Designing a minibinder against the autoproteolytic subunit of DNA polymerase V

A tryptophan on a strand, with a phenylalanine and an arginine nearby, was the landmark of this site. It belonged to our target, the autoproteolytic subunit of translesion error-prone DNA polymerase V from Alphaproteobacteria.

The target sequence: MELRALQPCVIVAVEAVVSAGFPSPAGDYAEGRIDLTDTLVPHPSASFTLRISGHSMTGAGIHDGDLAIVDRSLTARHDDVVVAAVDGELLCKRLVIQRGRTRLAPDCDDRAYTAIDVTDHPGFAIWGVVTATIRFHRR

The starting binder, 86 residues long: PKIPLSPRQEAAQQVFLQMLENGIQAVRAQKRVDPAFRADLVAKRQESARLLRAAGADVFSRVLNEAFQKHFELFGKFEKAVKAAQ

Predicted starting complex, target first:
């Protein structure tokens, strides 16, 4: 497999504004250009991707098979979605910091998924913050 | 012989080995940074990979987390060197 440096991927970005009763002139809703590489991966040397497996994060709009973009240059905060290692296993969960406790919590309706308390857990390390996910609807 | 990794530990190993390889490629591509320093950063990532591959299931969590922290430290040093070499 040959690795390539990230390249700009500039496409038309349509700014969709719903306006009651009046279409805007082209200048007000002017199509711009967006660099998808810069938009999705602002810190390339600090970022990596993972394929999501499972259903524990569907409440965050993250589904089985999605591609997660993870940025390790960010300081994780309460309510971030993170990739973390716990006892050598990688998890994608919501970071919950409350009352001196740190937990890795699922974000879904399925009560079978439970949170993990990682406060002072020696096998816990945050690998990075999930900043975007990509879901492919066509193969 | 080492204790075999679980499937989830093997998945984590593959992810991190890919990260180390990406870091090696990024370092090798940056020609404006001192060649000896680039070689040192590559060698340190290669050693992390060797240690990670050798770790059995009983020590894998510790070895993985140490390797990740080292990798992050090396990226910090590399990014500083790139900035200084503009």
């Amino acid at each position: 497999m040959e690795l390539r440096a990230l390249q700009p991927c500039v496409i038309v970005a349509v700014e969709a504004v719903v306006s009651a009763g009046f279409p805007s002139p082209a200048g007000d809703y002017a199509e711009g250009r967006i660099d998808l590489t810069d938009t999705l991966v602002p810190h390339p040397s600090a970022s990596f991707t993972l394929r999501i497996s499972g259903h524990s994060m569907t409440g965050a709009g993250i589904h089985d098979g999605d591609l997660a973009i993870v940025d390790r240059s960010l300081t994780a905060r309460h309510d971030d979605v993170v990739v973390a290692a716990v006892d050598g296993e990688l998890l994608c969960k919501r970071l919950v910091i409350q009352r001196g406790r740190t937990r890795l919590a699922p974000d879904c309706d399925d009560r079978a998924y439970t949170a993990i308390d990682v406060t002072d857990h020696p096998g816990f390390a945050i690998w990075g913050v999930v900043t975007a996910t990509i879901r492919f609807h066509r193969r | 012989p080492k204790i075999p990794l679980s499937p989830r530990q093997e998945a984590a190993q593959q992810v991190f080995l890919q990260m180390l390889e990406n870091g090696i490629q990024a370092v090798r591509a940056q020609k404006r940074v001192d060649p000896a320093f680039r070689a040192d950063l590559v060698a340190k990532r290669q050693e992390s990979a060797r240690l990670l591959r050798a770790a059995g299931a009983d020590v894998f969590s510790r070895v993985l987390n140490e390797a990740f922290q080292k990798h992050f430290e090396l990226f910090g040093k590399f990014e500083k060197a790139v900035k200084a070499a503009q």

Every structure and outcome here reflected how a prediction model saw the interface, and none was measured in a lab.

At the start, the binder's first helix lay against target L3, F48, E89, L90 and the tryptophan, W127. Its third helix ran from target D87 and G88, past W127 and R72, to S45. Each mutant was made from the running best and compared with it.

1. The swaps F72Y and E79D, both in the third helix, were predicted to be damaging. Binder F72 had rested against target R72, and binder E79 had hydrogen-bonded to target S45. The model could not place the mutant with confidence. The added hydroxyl or the shorter acid may have fitted poorly, but their effects could not be separated.

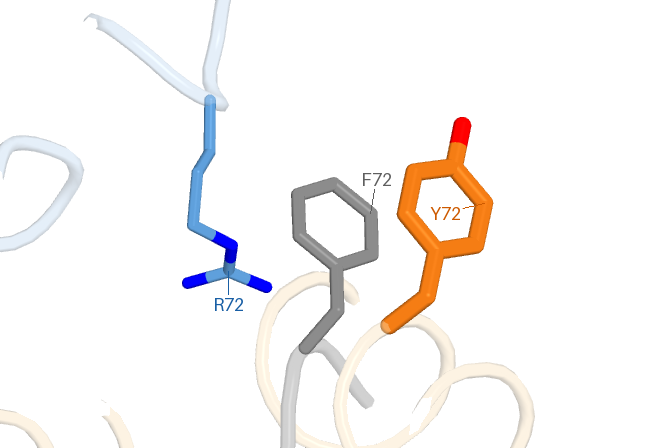
The F72Y swap beside target R72, with the old side chain in gray, the new one in orange and target residues in blue. Throughout, dashed lines are the polar contacts of just the one model drawn; a bond that most other predictions lack is treated as absent in the text.

2. With F16I and Q25I in the first helix, predicted binding was much stronger. Binder I16 kept the phenylalanine's contact with target W127, while I25 gave up the glutamine's contact with target L3. Elsewhere, binder M19 left the tryptophan, and new hydrogen bonds joined binder S6 to target E89, binder Q9 to the backbone of target D87, and binder N65 to target W127. A smaller residue at 16 perhaps let the helices settle better, though neither swap was tested alone. This mutant became the running best.

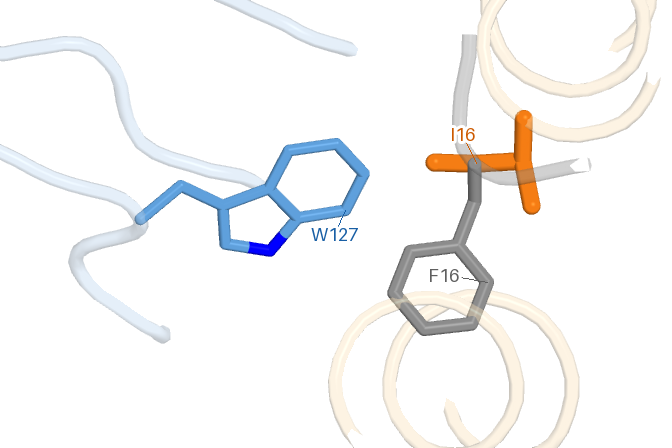
The F16I swap beside target W127.

3. The mutant carrying F68I and F72I underperformed badly in silico. In the running best, both third-helix rings lay against target F48 and R72, and binder F68 also reached target W127. With isoleucines, no reliable pose emerged. Flat rings can lie against an arginine or another ring in a way that short, branched side chains cannot, which may explain the loss.

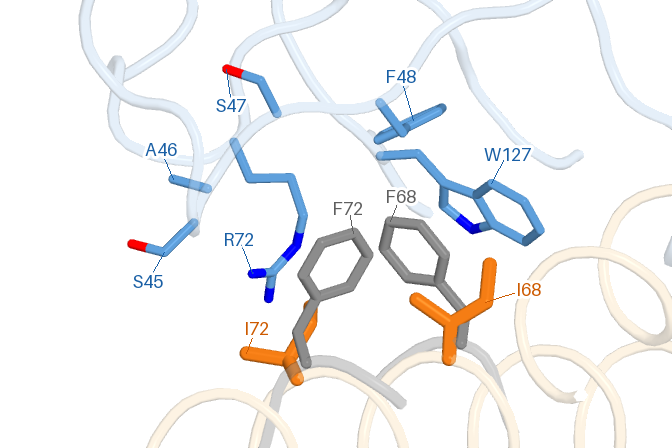
F68I and F72I, laid onto the earlier design's pose, with target S45, F48, R72 and W127.

4. F78L, late in the third helix, was predicted to be tolerated, with no real gain or loss. Neither side chain made lasting contact with the target. The binder shifted, and its Q69 lost a hydrogen bond to target R72 at no apparent cost. The running best kept F78.

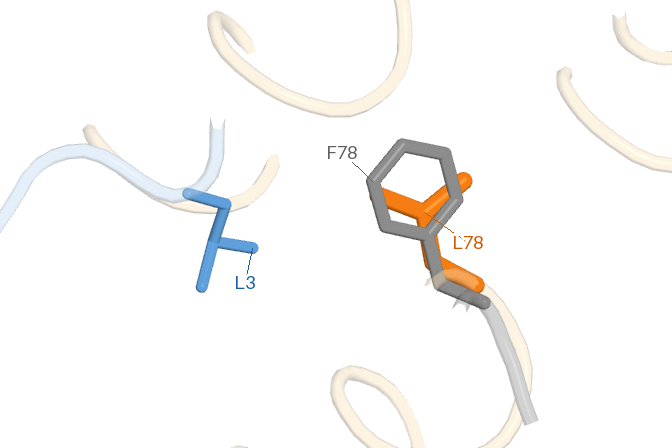
The F78L swap, shown with target L3.

5. Q69D, in the middle of the third helix, made the design much less likely to bind, by the model. The glutamine had hydrogen-bonded to target R72, and the mutant could not be positioned reliably. An aspartate would ordinarily suit a neighboring arginine, so the contacts did not explain this result. The running best was unchanged.

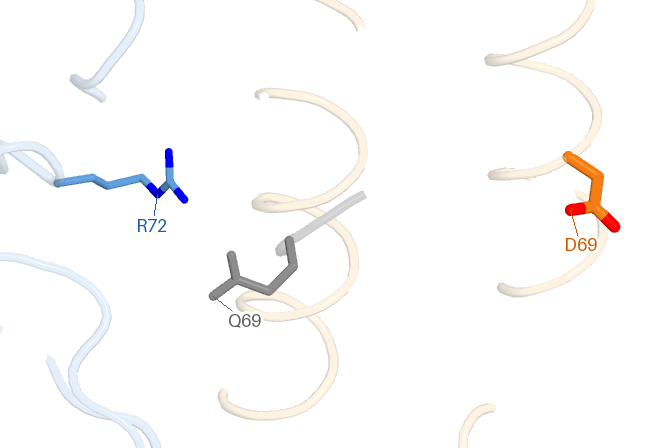
Q69D, laid onto the earlier design's pose, beside target R72.

6. Predicted binding was weaker with R8E and L64I. In the first helix, binder R8 had leaned on target E89, and the glutamate now put two negative charges close together. In the third, L64 had touched target G88 and W127, but isoleucine reached only the tryptophan. The pose moved, and binder S6 lost its hydrogen bond to target E89. Repulsion and poorer packing were both plausible causes.

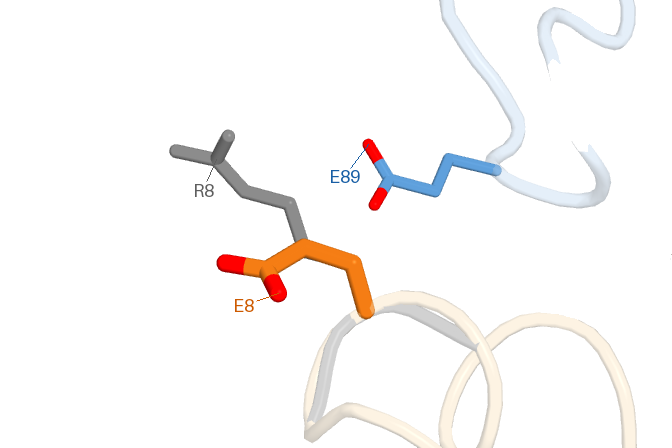
R8E beside target E89, with the old binder laid onto the new pose.

7. S61I and V82A, near opposite ends of the third helix, were predicted to be severely damaging. Binder S61 had nestled against target D87 and hydrogen-bonded to the backbone of target G88, whereas binder V82 only grazed target L3. The mutant's placement was uncertain. Isoleucine adds bulk and lacks a hydroxyl, making S61I the likelier cause, though it was not isolated.

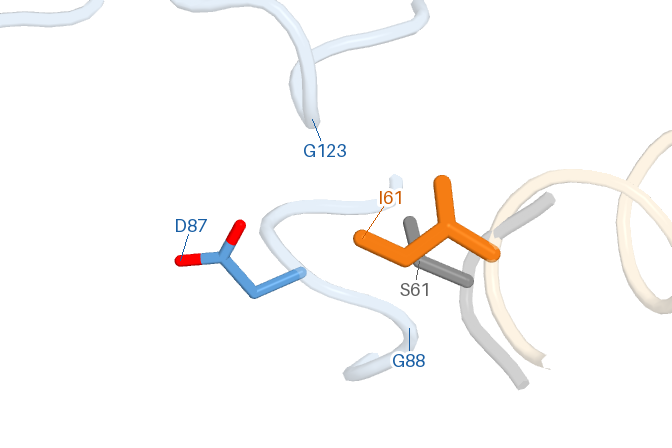
The S61I swap with target D87, G88 and G123.

8. Together, N65F and F68W made predicted binding much weaker. Binder N65 had hydrogen-bonded to target W127, and binder F68, a turn along, had sat among target F48, R72 and W127. The model found no convincing arrangement for the mutant. The swaps removed a polar partner for the tryptophan and may also have crowded it.

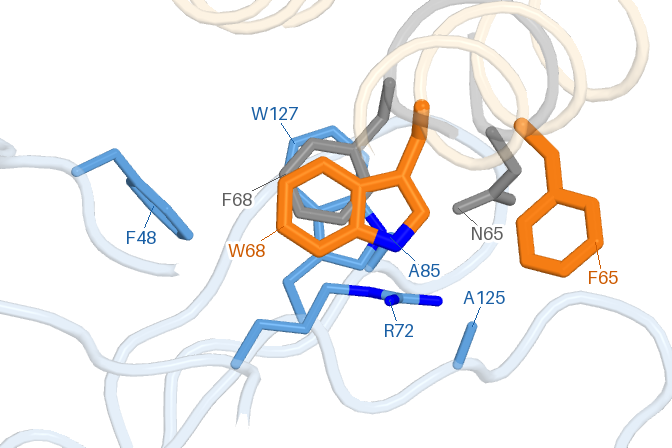
N65F and F68W with target F48, R72, A85, A125 and W127.

9. The I16E and L64V mutant was far less likely to bind, by the model. Binder I16 and L64 had met target W127 from different helices, and without them no dependable pose was found. Burying a charge beside the tryptophan would probably be costly, and the shorter valine may have left a gap. Either could have contributed.

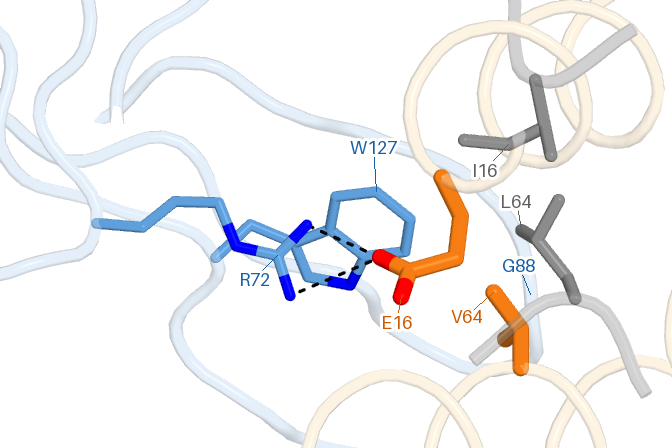
I16E and L64V with target R72, G88 and W127.

10. The pairing of Q69D with F75M was predicted to be advantageous. Binder D69 made a salt bridge with target R72 in place of the glutamine's hydrogen bond. Binder M75 settled against target S45, where the phenylalanine had held no steady contact in the running best, and binder F72 spread onto target S45, A46 and S47. Since Q69D alone had fared so poorly on the same background, its value evidently depended on position 75. The flexible methionine perhaps let the helix seat more closely, although F75M was not tried alone. Both swaps were carried forward.

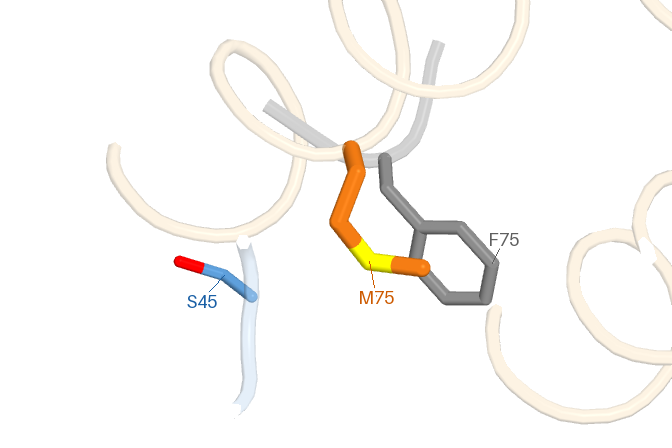
The F75M swap beside target S45.

11. I16M outperformed the running best in silico and took its place. Both side chains lay against target W127, so the contacts alone did not account for the gain. Methionine, unbranched and flexible, may have followed the face of the ring more closely.

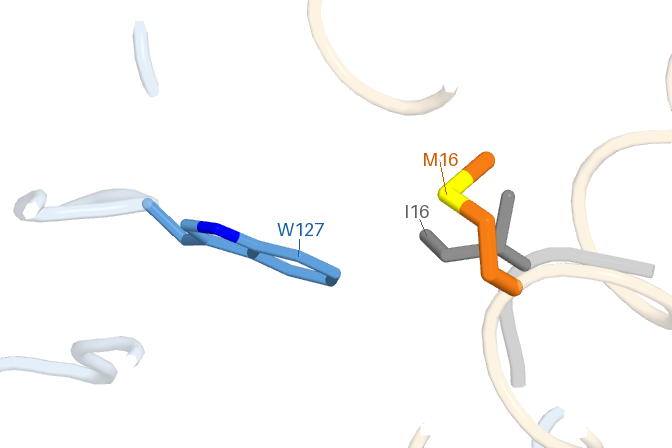
The I16M swap beside target W127.

12. The R8Y mutant underperformed in silico. The tyrosine still touched target E89 and also reached target P8, but binder M16 lost its contact with target W127. That loss may have mattered, as may the removal of a positive charge beside the target's glutamate, a reading consistent with R8E. The arginine stayed.

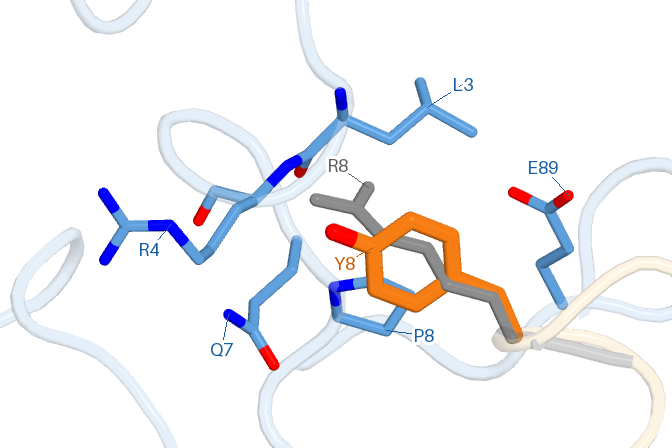
R8Y with target P8, E89 and nearby residues, the old binder laid onto the new pose.

13. Q18F and F72E were predicted to be highly damaging. Binder Q18, in the first helix, had no regular partner on the target, while binder F72 had covered target S45 through F48 as well as R72. The model could not settle on a pose. Trading that broad ring for a carboxylate seemed the likelier cause, even with an arginine nearby, but Q18F could not be excluded.

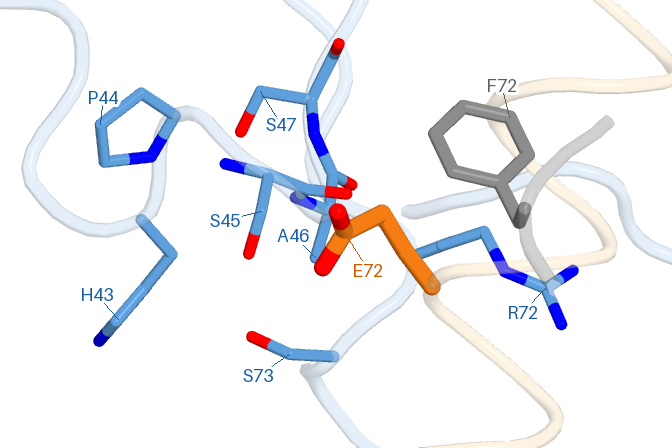
F72E, laid onto the earlier design's pose, with target S45, A46, S47 and R72.

14. With N22D and F68H, predicted binding was about the same. Binder position 22 stayed at the fringe, brushing target M1 instead of L3. Binder H68 kept the contacts with target F48 and W127, and it hydrogen-bonded to target R72 where phenylalanine had simply lain against it. This suggested that a ring of modest size suited the position, even a polar one. Neither swap was kept.

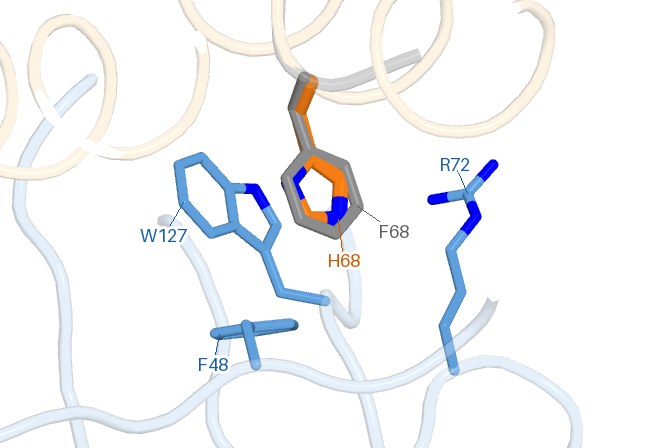
The F68H swap among target F48, R72 and W127.

15. The mutant with Q9Y and F60S underperformed by a wide margin in silico. Binder Q9 had hydrogen-bonded to the backbone of target D87, and binder F60 had covered target G88. No trustworthy pose remained. Glycine leaves its backbone open to close packing, and the swaps may have loosened the hold of both helices on this loop.

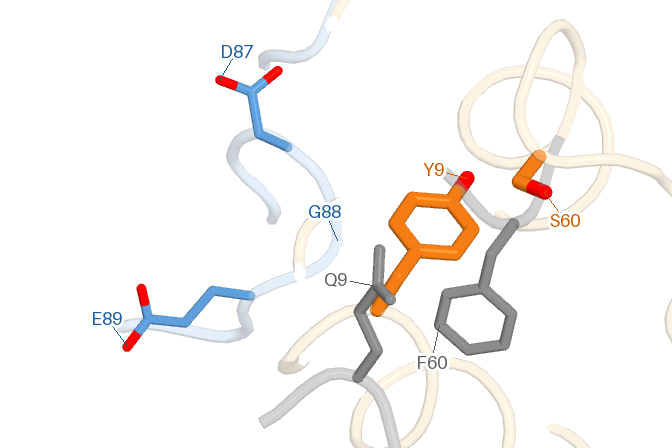
Q9Y and F60S with target D87, G88 and E89.

16. E79T was predicted to be tolerated, leaving the design about level. Threonine still touched target S45 but lacked the glutamate's hydrogen bond, which suggested that this bond at the edge of the site added little. The running best retained E79.

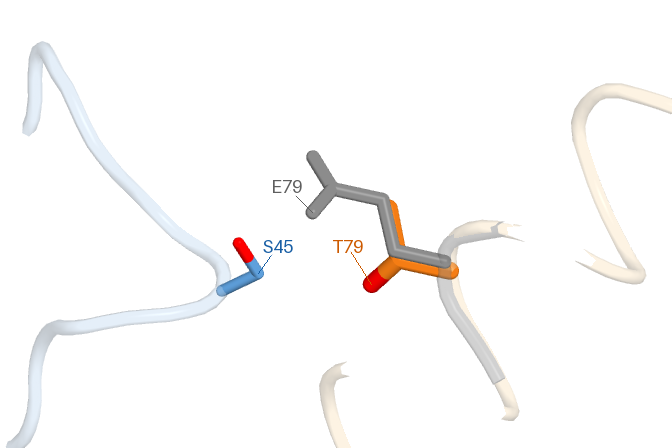
The E79T swap beside target S45.

17. I3G and V15I left the design less likely to bind, by the model. Binder position 3, in a loop, had no stable target contact before or after, and binder I15 met target L90 as valine had. The contacts offered no explanation, though a floppier loop or extra bulk at 15 was conceivable. Both swaps were set aside.

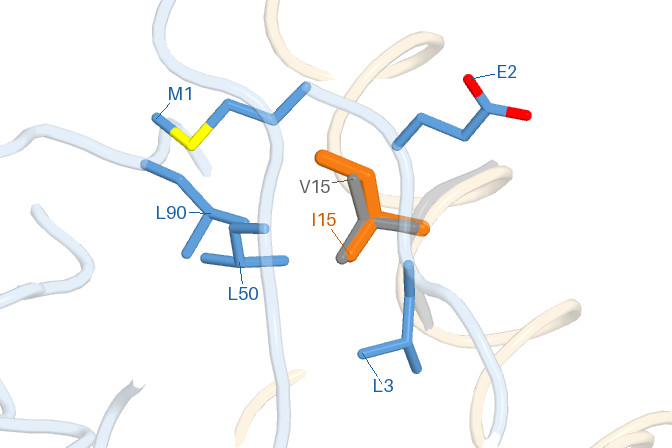
The V15I swap with target L3, L50 and L90.

The best design overall was mutant 11, which differed from the start by F16M, Q25I, Q69D and F75M. Its predicted binding was much stronger than the start's, and its interface was modelled with confidence.

The final sequence: PKIPLSPRQEAAQQVMLQMLENGIIAVRAQKRVDPAFRADLVAKRQESARLLRAAGADVFSRVLNEAFDKHFELMGKFEKAVKAAQ

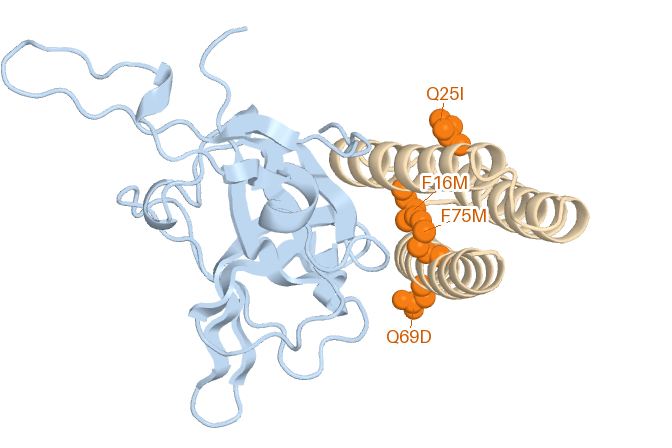
The whole final complex, with the target in pale blue, the binder in pale orange and the side chains that differ from the start as orange spheres.

So what did this target want from a binder? Around target W127, the predictions favored a flexible hydrophobic methionine at binder position 16, leucine at 64 and a hydrogen-bonding asparagine at 65. Against target F48 and R72, they favored rings at binder positions 68 and 72: phenylalanine at both, with histidine tolerated at 68. An aspartate at 69 to pair with the target's arginine was favored only alongside methionine at 75. Along target D87 to L90, the preferred binder offered a positive R8, hydrogen bonds to the backbone from Q9 and a small S61, and nonpolar packing from A12, V15 and F60. Binder positions 22, 78 and 79 allowed some latitude.

The predictions argued against acids at binder positions 8, 16 and 72, tyrosine at 8, more bulk at 61, 65 and 68, beta-branched residues at 64, and loss of the rings at 60, 68 and 72. Most of those warnings came from paired swaps, so they applied more firmly to the pairs than to any single residue.